Fitting a nanobody to a Roadblock/LAMTOR2 domain

An arginine projected from a helix of the target, a Roadblock/LAMTOR2 domain-containing protein, offering a positive charge beside the nonpolar side chains of a methionine and a leucine. A short strand and nearby loops completed the site. All structures and binding effects described here came from computation rather than measurement.

Target sequence: MPGIDECLLEAMRLPGARGAALVDWTSGLALGSVGEFPGGDAEAAATEAAELARLAAEQRAFAPEHPNSPESPGSSAADDGHSVEDLIISNRDSYHLLRFVRTDFDSSVFLHVWLGRRDGNLALARIRLEEMAGKLVLG

Starting nanobody sequence: QVQLQESGGGLVQPGGSLRLSCAASGDVSSIDMMGWYRQSPGKQRELVATIFKNGKIAHVYSVKGRFTISRENAKNAWYLQMNSLKPEDTGVYYCHALFEDDSESWGQGTQVTVSS

Predicted complex (target, then binder):
């Protein structure tokens, strides 16, 4: 089963991938990171992405219409009280994808991938990140 | 299949430098990425740096600025330049190749020891 390093390297195989990290949004710390991040500061990038992920997971505006309902078969949505599966930020020259990960213990982590827009494929990245999140083993 | 052989390990003082080499024999044309991993006693093997076929480099944050991975195509060789070495860098360093078909090869490892 893939661990953190293997998962992050698999993310780096995506077309256009520039950097990948696994981040705990409750602490703001990266559990692992590879590649590049804006400004060259992986710690700052993890902190900023964690703040956004926490807000998305905790804001009532994004809550499901039926809290605690099973939504879809085989969904990788976290069972920690939110239904947000991912966040996608489209910049002029790049994408950032934040994919929430279900763990055996606590669903407070997400995969962050930074893709170049010209050479990246957003639809492929979304599919592959869902697969990677479903296979990731922490532990 | 491809065989990997590391060299260049040894004993070095803190703050020193070492250059690890990985020589590949066999057909390297299907290698998708080459990487260096390290394993300290009692710990799991961890990624250090990777270079992809297209030249893109990915390194873990803890060695950024200190370690540099590079490739010499004419010799089918890969290098890890390790500068500003610390005692926590001590371990066995392995060369690793991942192929386009997701098969992999590992070297036997070379010992790096950083102590005064």
């Amino acid at each position: 089963m893939p661990g953190i390093d293997e998962c992050l390297l698999e993310a780096m195989r995506l077309p256009g991938a520039r950097g990948a990290a696994l981040v705990d949004w409750t602490s703001g710390l990266a559990l692992g990171s590879v590649g590049e991040f804006p400004g060259g500061d992986a710690e700052a990038a993890a902190t900023e992405a964690a703040e956004l992920a926490r807000l998305a997971a905790e804001q009532r505006a994004f809550a499901p219409e039926h809290p605690n309902s099973p939504e879809s078969p085989g969904s990788s949505a976290a069972d920690d009280g939110h239904s947000v599966e991912d966040l996608i930020i489209s910049n002029r020259d790049s994408y950032h994808l934040l994919r929430f990960v279900r763990t055996d213990f606590d669903s407070s982590v997400f995969l962050h991938v930074w893709l170049g827009r010209r050479d990246g494929n957003l639809a492929l990245a979304r599919i592959r990140l869902e697969e990677m999140a479903g296979k990731l083993v922490l532990g | 299949q491809v065989q990997l052989q590391e060299s260049g390990g040894g004993l070095v003082q803190p703050g020193g430098s070492l250059r690890l080499s990985c020589a590949a024999s066999g057909d390297v044309s299907s290698i998708d990425m080459m990487g260096w991993y390290r394993q300290s006693p009692g710990k799991q093997r961890e990624l250090v740096a990777t270079i992809f076929k297209n030249g893109k480099i990915a390194h873990v944050y803890s060695v950024k600025g200190r370690f540099t991975i590079s490739r010499e195509n004419a010799k089918n060789a890969w290098y890890l330049q390790m500068n500003s070495l610390k005692p926590e860098d001590t371990g066995v360093y392995y060369c690793h190749a991942l192929f386009e078909d997701d098969s992999e090869s590992w070297g036997q490892g070379t010992q790096v020891t950083v102590s005064s």

Numbering ran sequentially along each chain, with no antibody scheme applied. In the starting model, the binder's Asp32 (CDR1) and Asp102 (CDR3) formed salt bridges with that arginine, Arg13. The binder's Met33, Leu47 and Thr50 lay against the target's Leu9, while Phe52 and Lys56 of CDR2 met its Met12. Each mutant was built from the best design so far, the incumbent, and compared with it. Mutations were always in the binder.

For binding to the target, histidine 59 to isoleucine together with glutamate 100 to phenylalanine was predicted to be beneficial, and this mutant became the incumbent. His59, in CDR2, had only brushed the target from Ser33 to Glu36, whereas Ile59 made a backbone-to-backbone hydrogen bond with Gly35. In CDR3, Glu100 had grazed Arg13, and Phe100 made no lasting contact. The binder's Lys56 gained a hydrogen bond to the Leu14 backbone, and its Lys64 lost one to Gly40. Isoleucine favors an extended backbone, which may have helped the pairing, but neither mutation was tested alone.

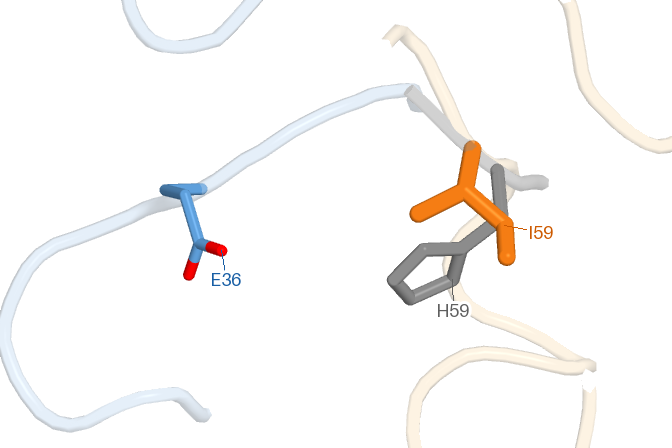
Histidine 59 to isoleucine near the target's Glu36, with the old side chain gray, the new one orange and target residues blue. Each close-up shows one of several predicted models, with close polar atoms joined by dashes; only those that persist from model to model count as bonds in the text.

Computed against the incumbent, phenylalanine 52 to tryptophan with isoleucine 57 to leucine was strongly negative for binding. Phe52 had rested on the target's Met12 and Arg13, while Ile57, also in CDR2, had scarcely reached Met12. The mutant could not be placed reliably on the target. Tryptophan may have been too bulky, though the second mutation clouded that inference.

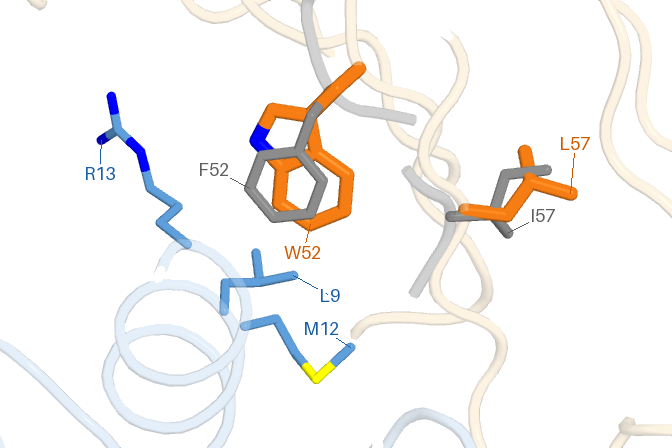
Phenylalanine 52 to tryptophan and isoleucine 57 to leucine, with the target's Leu9, Met12 and Arg13.

When lysine 56 to glutamine was modeled, the complex was greatly destabilized. Lys56 had donated hydrogen bonds to the target backbone at Met12 and Leu14; with glutamine, no credible binding arrangement emerged. Carbonyls exposed at the end of a helix attract positive charge, and the shorter, neutral amide was probably a poor substitute for lysine's amino group.

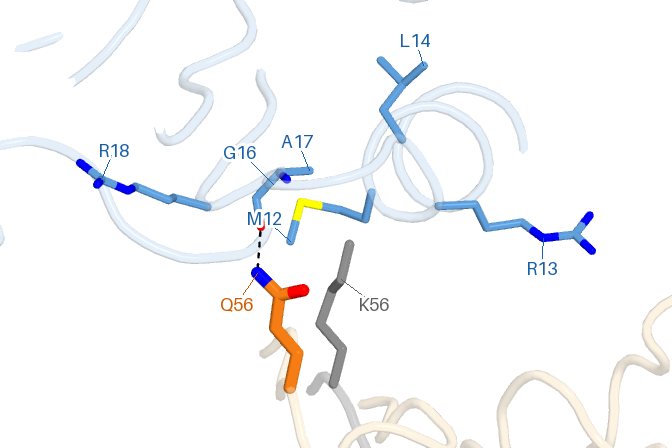
Lysine 56 to glutamine, beside the target's Met12, Arg13, Leu14 and Ala17.

With phenylalanine 99 to tyrosine, predicted binding went up, and the mutation was carried forward. Phe99, in CDR3, had made no persistent contact, and Tyr99 only skimmed the target's Arg13. The added hydroxyl may have suited this polar edge, but so faint a contact explained little.

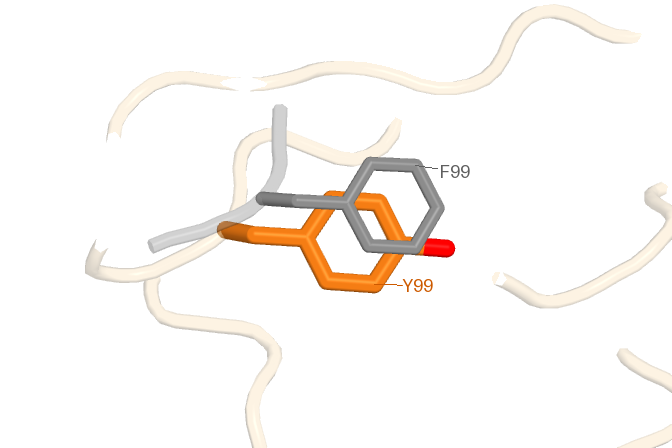
Phenylalanine 99 to tyrosine, with no target residue near enough to draw.

Aspartate 32 to glycine with aspartate 102 to isoleucine gave a much worse predicted binder. Both aspartates had been paired with the target's Arg13, and the mutant had no dependable docked position. Asp102 had also sat near the like-charged Glu10 of the target, but any relief from that repulsion was apparently outweighed by the loss of the salt bridges.

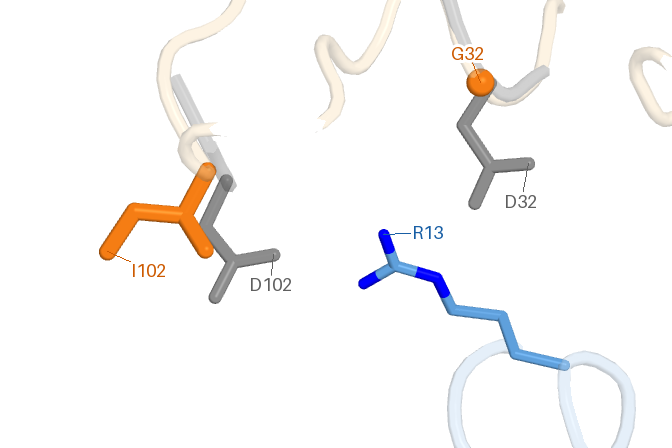
Aspartate 32 to glycine and aspartate 102 to isoleucine around the target's Arg13, overlaid on the earlier design's pose.

Phenylalanine 52 to threonine was predicted to be severely detrimental to binding. The ring had covered Met12 and Arg13 of the target, and without it the model found no convincing fit. A small, polar side chain presumably could not replace a flat face suited to both a methionine and an arginine.

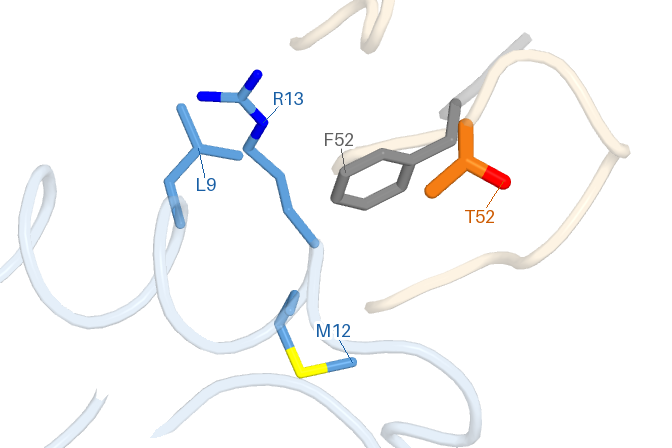
Phenylalanine 52 to threonine, facing the target's Leu9, Met12 and Arg13.

Relative to the incumbent, alanine 58 to glycine computed as sharply negative for binding. The methyl group of Ala58, in CDR2, had nestled against the target's Met12, and the mutant's placement became uncertain. Glycine removed that group and allowed more backbone freedom, either of which could have mattered.

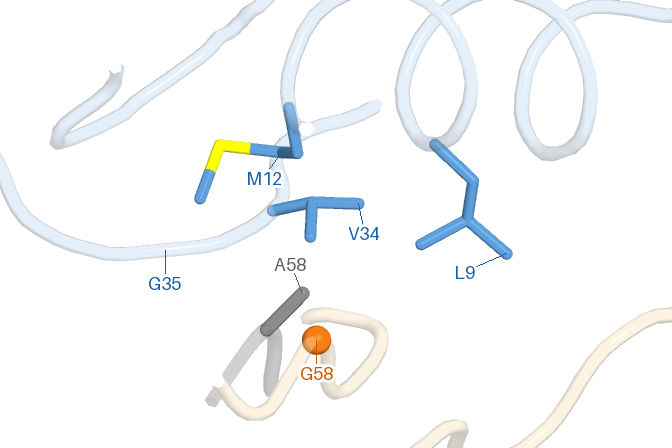
Alanine 58 to glycine, with the target's Leu9, Met12, Val34 and Gly35.

When valine 28 to isoleucine and serine 103 to threonine were modeled together, the complex was stabilized, and this mutant took over as incumbent. Neither position, in CDR1 and CDR3 respectively, held a steady contact with the target before or after, and the binder's Thr50 came away from Leu9. The contacts did not account for the gain.

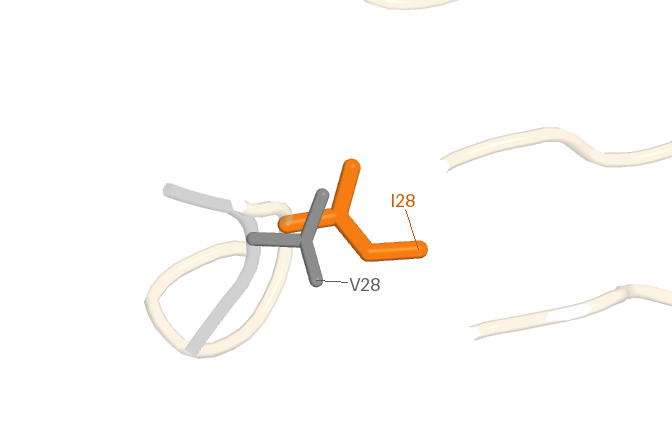
Valine 28 to isoleucine, with no target residue within drawing range.

With lysine 56 to arginine and isoleucine 59 to histidine, expected binding fell steeply. Arg56 kept hydrogen bonds to the target backbone at Met12 and Ala17, but lost lysine's bond to Leu14 and its packing against Met12. His59 gave up the backbone bond to Gly35. Although the binder's Thr50 regained Leu9, Phe52 left Arg13, Ala58 left Met12, and Tyr61 lost a backbone pairing with the target's Ser33. The loosening spread along CDR2 and could not be assigned to either mutation alone.

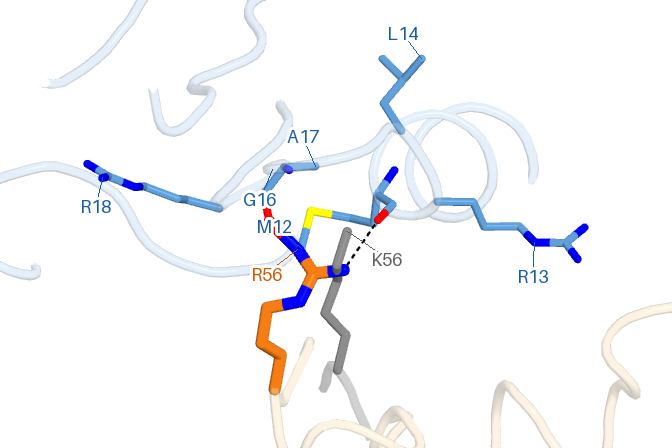
Lysine 56 to arginine, beside the target's Met12, Arg13, Leu14 and Ala17.

Aspartate 32 to lysine plus phenylalanine 52 to tyrosine made a far poorer binder in the prediction. The original residues had both engaged the target's Arg13, with Phe52 also on Met12, and the mutant yielded no trustworthy complex. Lysine put a positive charge where the arginine's acidic partner had been, so repulsion was a plausible cause. The tyrosine's own effect remained unknown.

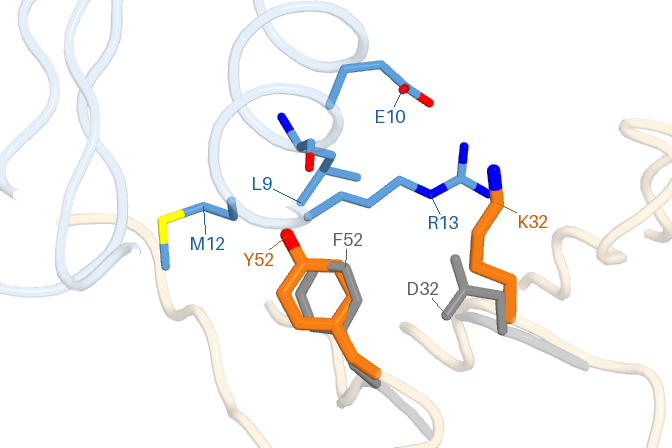
Aspartate 32 to lysine and phenylalanine 52 to tyrosine, overlaid on the earlier design's pose, with the target's Leu9, Glu10, Met12 and Arg13.

For modeled binding, phenylalanine 52 to leucine with aspartate 102 to glutamate was highly detrimental. Glu102 preserved the salt bridge to the target's Arg13, and Leu52 still leaned on that arginine but no longer on Met12. The binder's Thr50 picked up Leu9, while its Tyr61 lost Glu43. Keeping the charge pairing was evidently not enough.

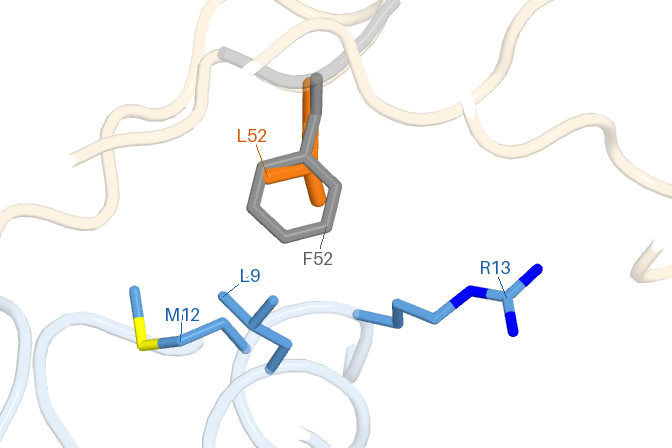
Phenylalanine 52 to leucine in the double mutant, with the target's Leu9, Met12 and Arg13.

Computed on its own against the incumbent, phenylalanine 52 to leucine was strongly negative for binding. Leu52 made only glancing contact with the target's Met12 and Arg13, and Thr50 returning to Leu9 did not compensate. This mutation therefore sufficed for a large loss without Glu102. The position seemed to need the ring's shape as well as its nonpolar character.

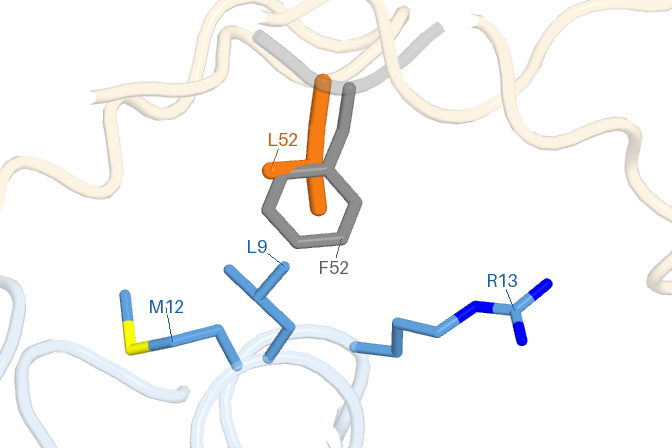
Phenylalanine 52 to leucine alone, with the target's Leu9, Met12 and Arg13.

When phenylalanine 52 to lysine and isoleucine 59 to valine were modeled, the complex was badly destabilized. No reliable arrangement remained to show whether Val59 could keep the backbone bond to the target's Gly35. Valine was a conservative change, so the likelier cause was lysine, which replaced the ring on Met12 and Arg13 with a charge that would repel the arginine.

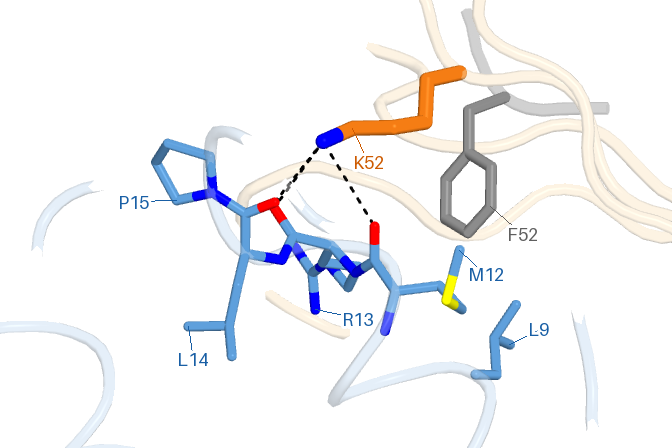
Phenylalanine 52 to lysine, near the target's Leu9, Met12, Arg13, Leu14 and Pro15.

With aspartate 32 to tyrosine and lysine 56 to arginine, computed binding dropped a long way, and the mutant could not be docked with confidence. Tyrosine removed a charged partner of the target's Arg13, while arginine put a broader, flat group where lysine had bonded to the Met12, Leu14 and Ala17 backbone. Either could have been responsible.

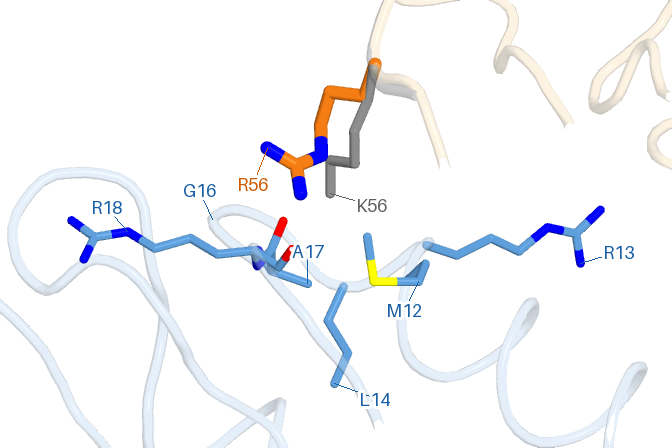
Lysine 56 to arginine, overlaid on the earlier design's pose, with the target's Met12, Arg13, Leu14 and Ala17.

Aspartate 32 to glutamate with alanine 58 to phenylalanine produced a much weaker predicted binder. Glu32 retained the salt bridge and also lay along the target's Arg13. Where Ala58 had touched Met12 and Val34, Phe58 reached Asp5, Leu8, Leu9 and Val34, and the nanobody shifted. Its Thr50 and Phe52 gained Leu9 and its Val60 gained Asp5, but Leu47 lost its backbone bond to Asp5, and Lys56 lost those to Met12 and Leu14. The large ring probably levered the binder out of position, trading hydrogen bonds for packing.

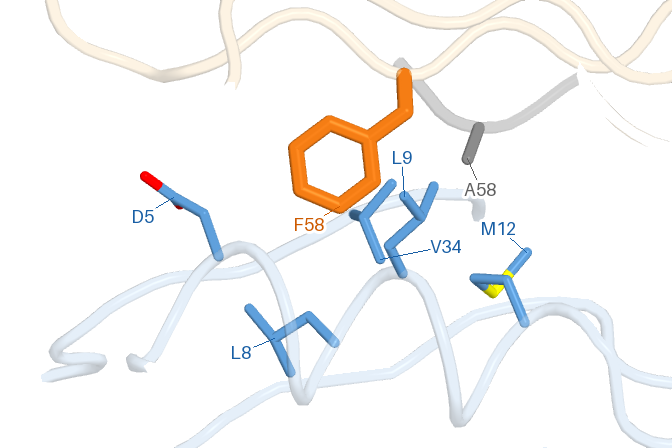
Alanine 58 to phenylalanine, among the target's Asp5, Leu8, Leu9, Met12 and Val34.

For binding to the target, tyrosine 99 to leucine was predicted to be detrimental. Leu99 lacked even tyrosine's light touch on the target's Arg13, and the binder's Met33 also lost that arginine, while Thr50 regained Leu9. Tyrosine may have helped organize the side chains around Arg13.

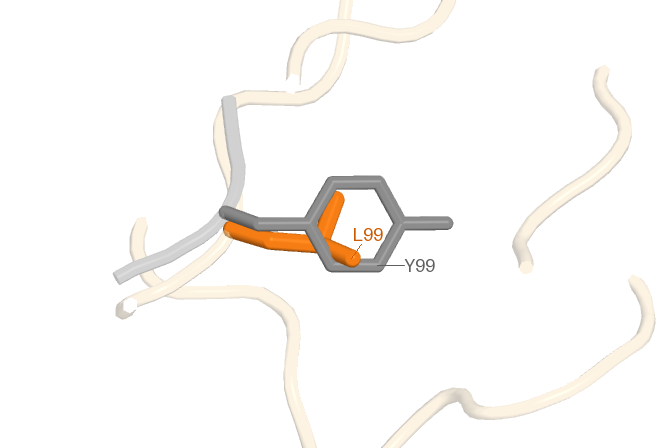
Tyrosine 99 to leucine, with no target residue close enough to show.

The best design overall carried Ile28, Ile59, Tyr99, Phe100 and Thr103. Its predicted binding was far better than that of the start, although its modeled interface was only moderately confident.

Final nanobody sequence: QVQLQESGGGLVQPGGSLRLSCAASGDISSIDMMGWYRQSPGKQRELVATIFKNGKIAIVYSVKGRFTISRENAKNAWYLQMNSLKPEDTGVYYCHALYFDDTESWGQGTQVTVSS

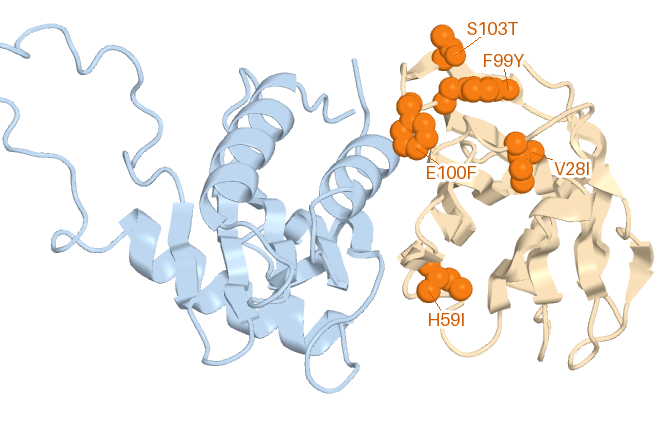
The whole final complex, with the target pale blue, the binder pale orange and side chains differing from the start as orange spheres.

The predictions favored a binder that met the target's Arg13 with aspartates at 32 and 102 and had tyrosine nearby at 99. Around Met12, they favored phenylalanine at 52, a small alanine at 58, and lysine at 56 bonding to the backbone. Isoleucine at 59 and tyrosine at 61 accompanied backbone pairing with the target's Gly35 and Ser33. Met33 and Leu47 covered Leu9, and Lys64 formed a salt bridge with Glu36, although these positions were never varied. The predictions argued against smaller or nonaromatic residues at 52, glutamine at 56 and glycine at 58. On the weaker evidence of double mutants, they also disfavored stripping acids from around Arg13, placing positive charge beside it, arginine at 56 and bulk at 58.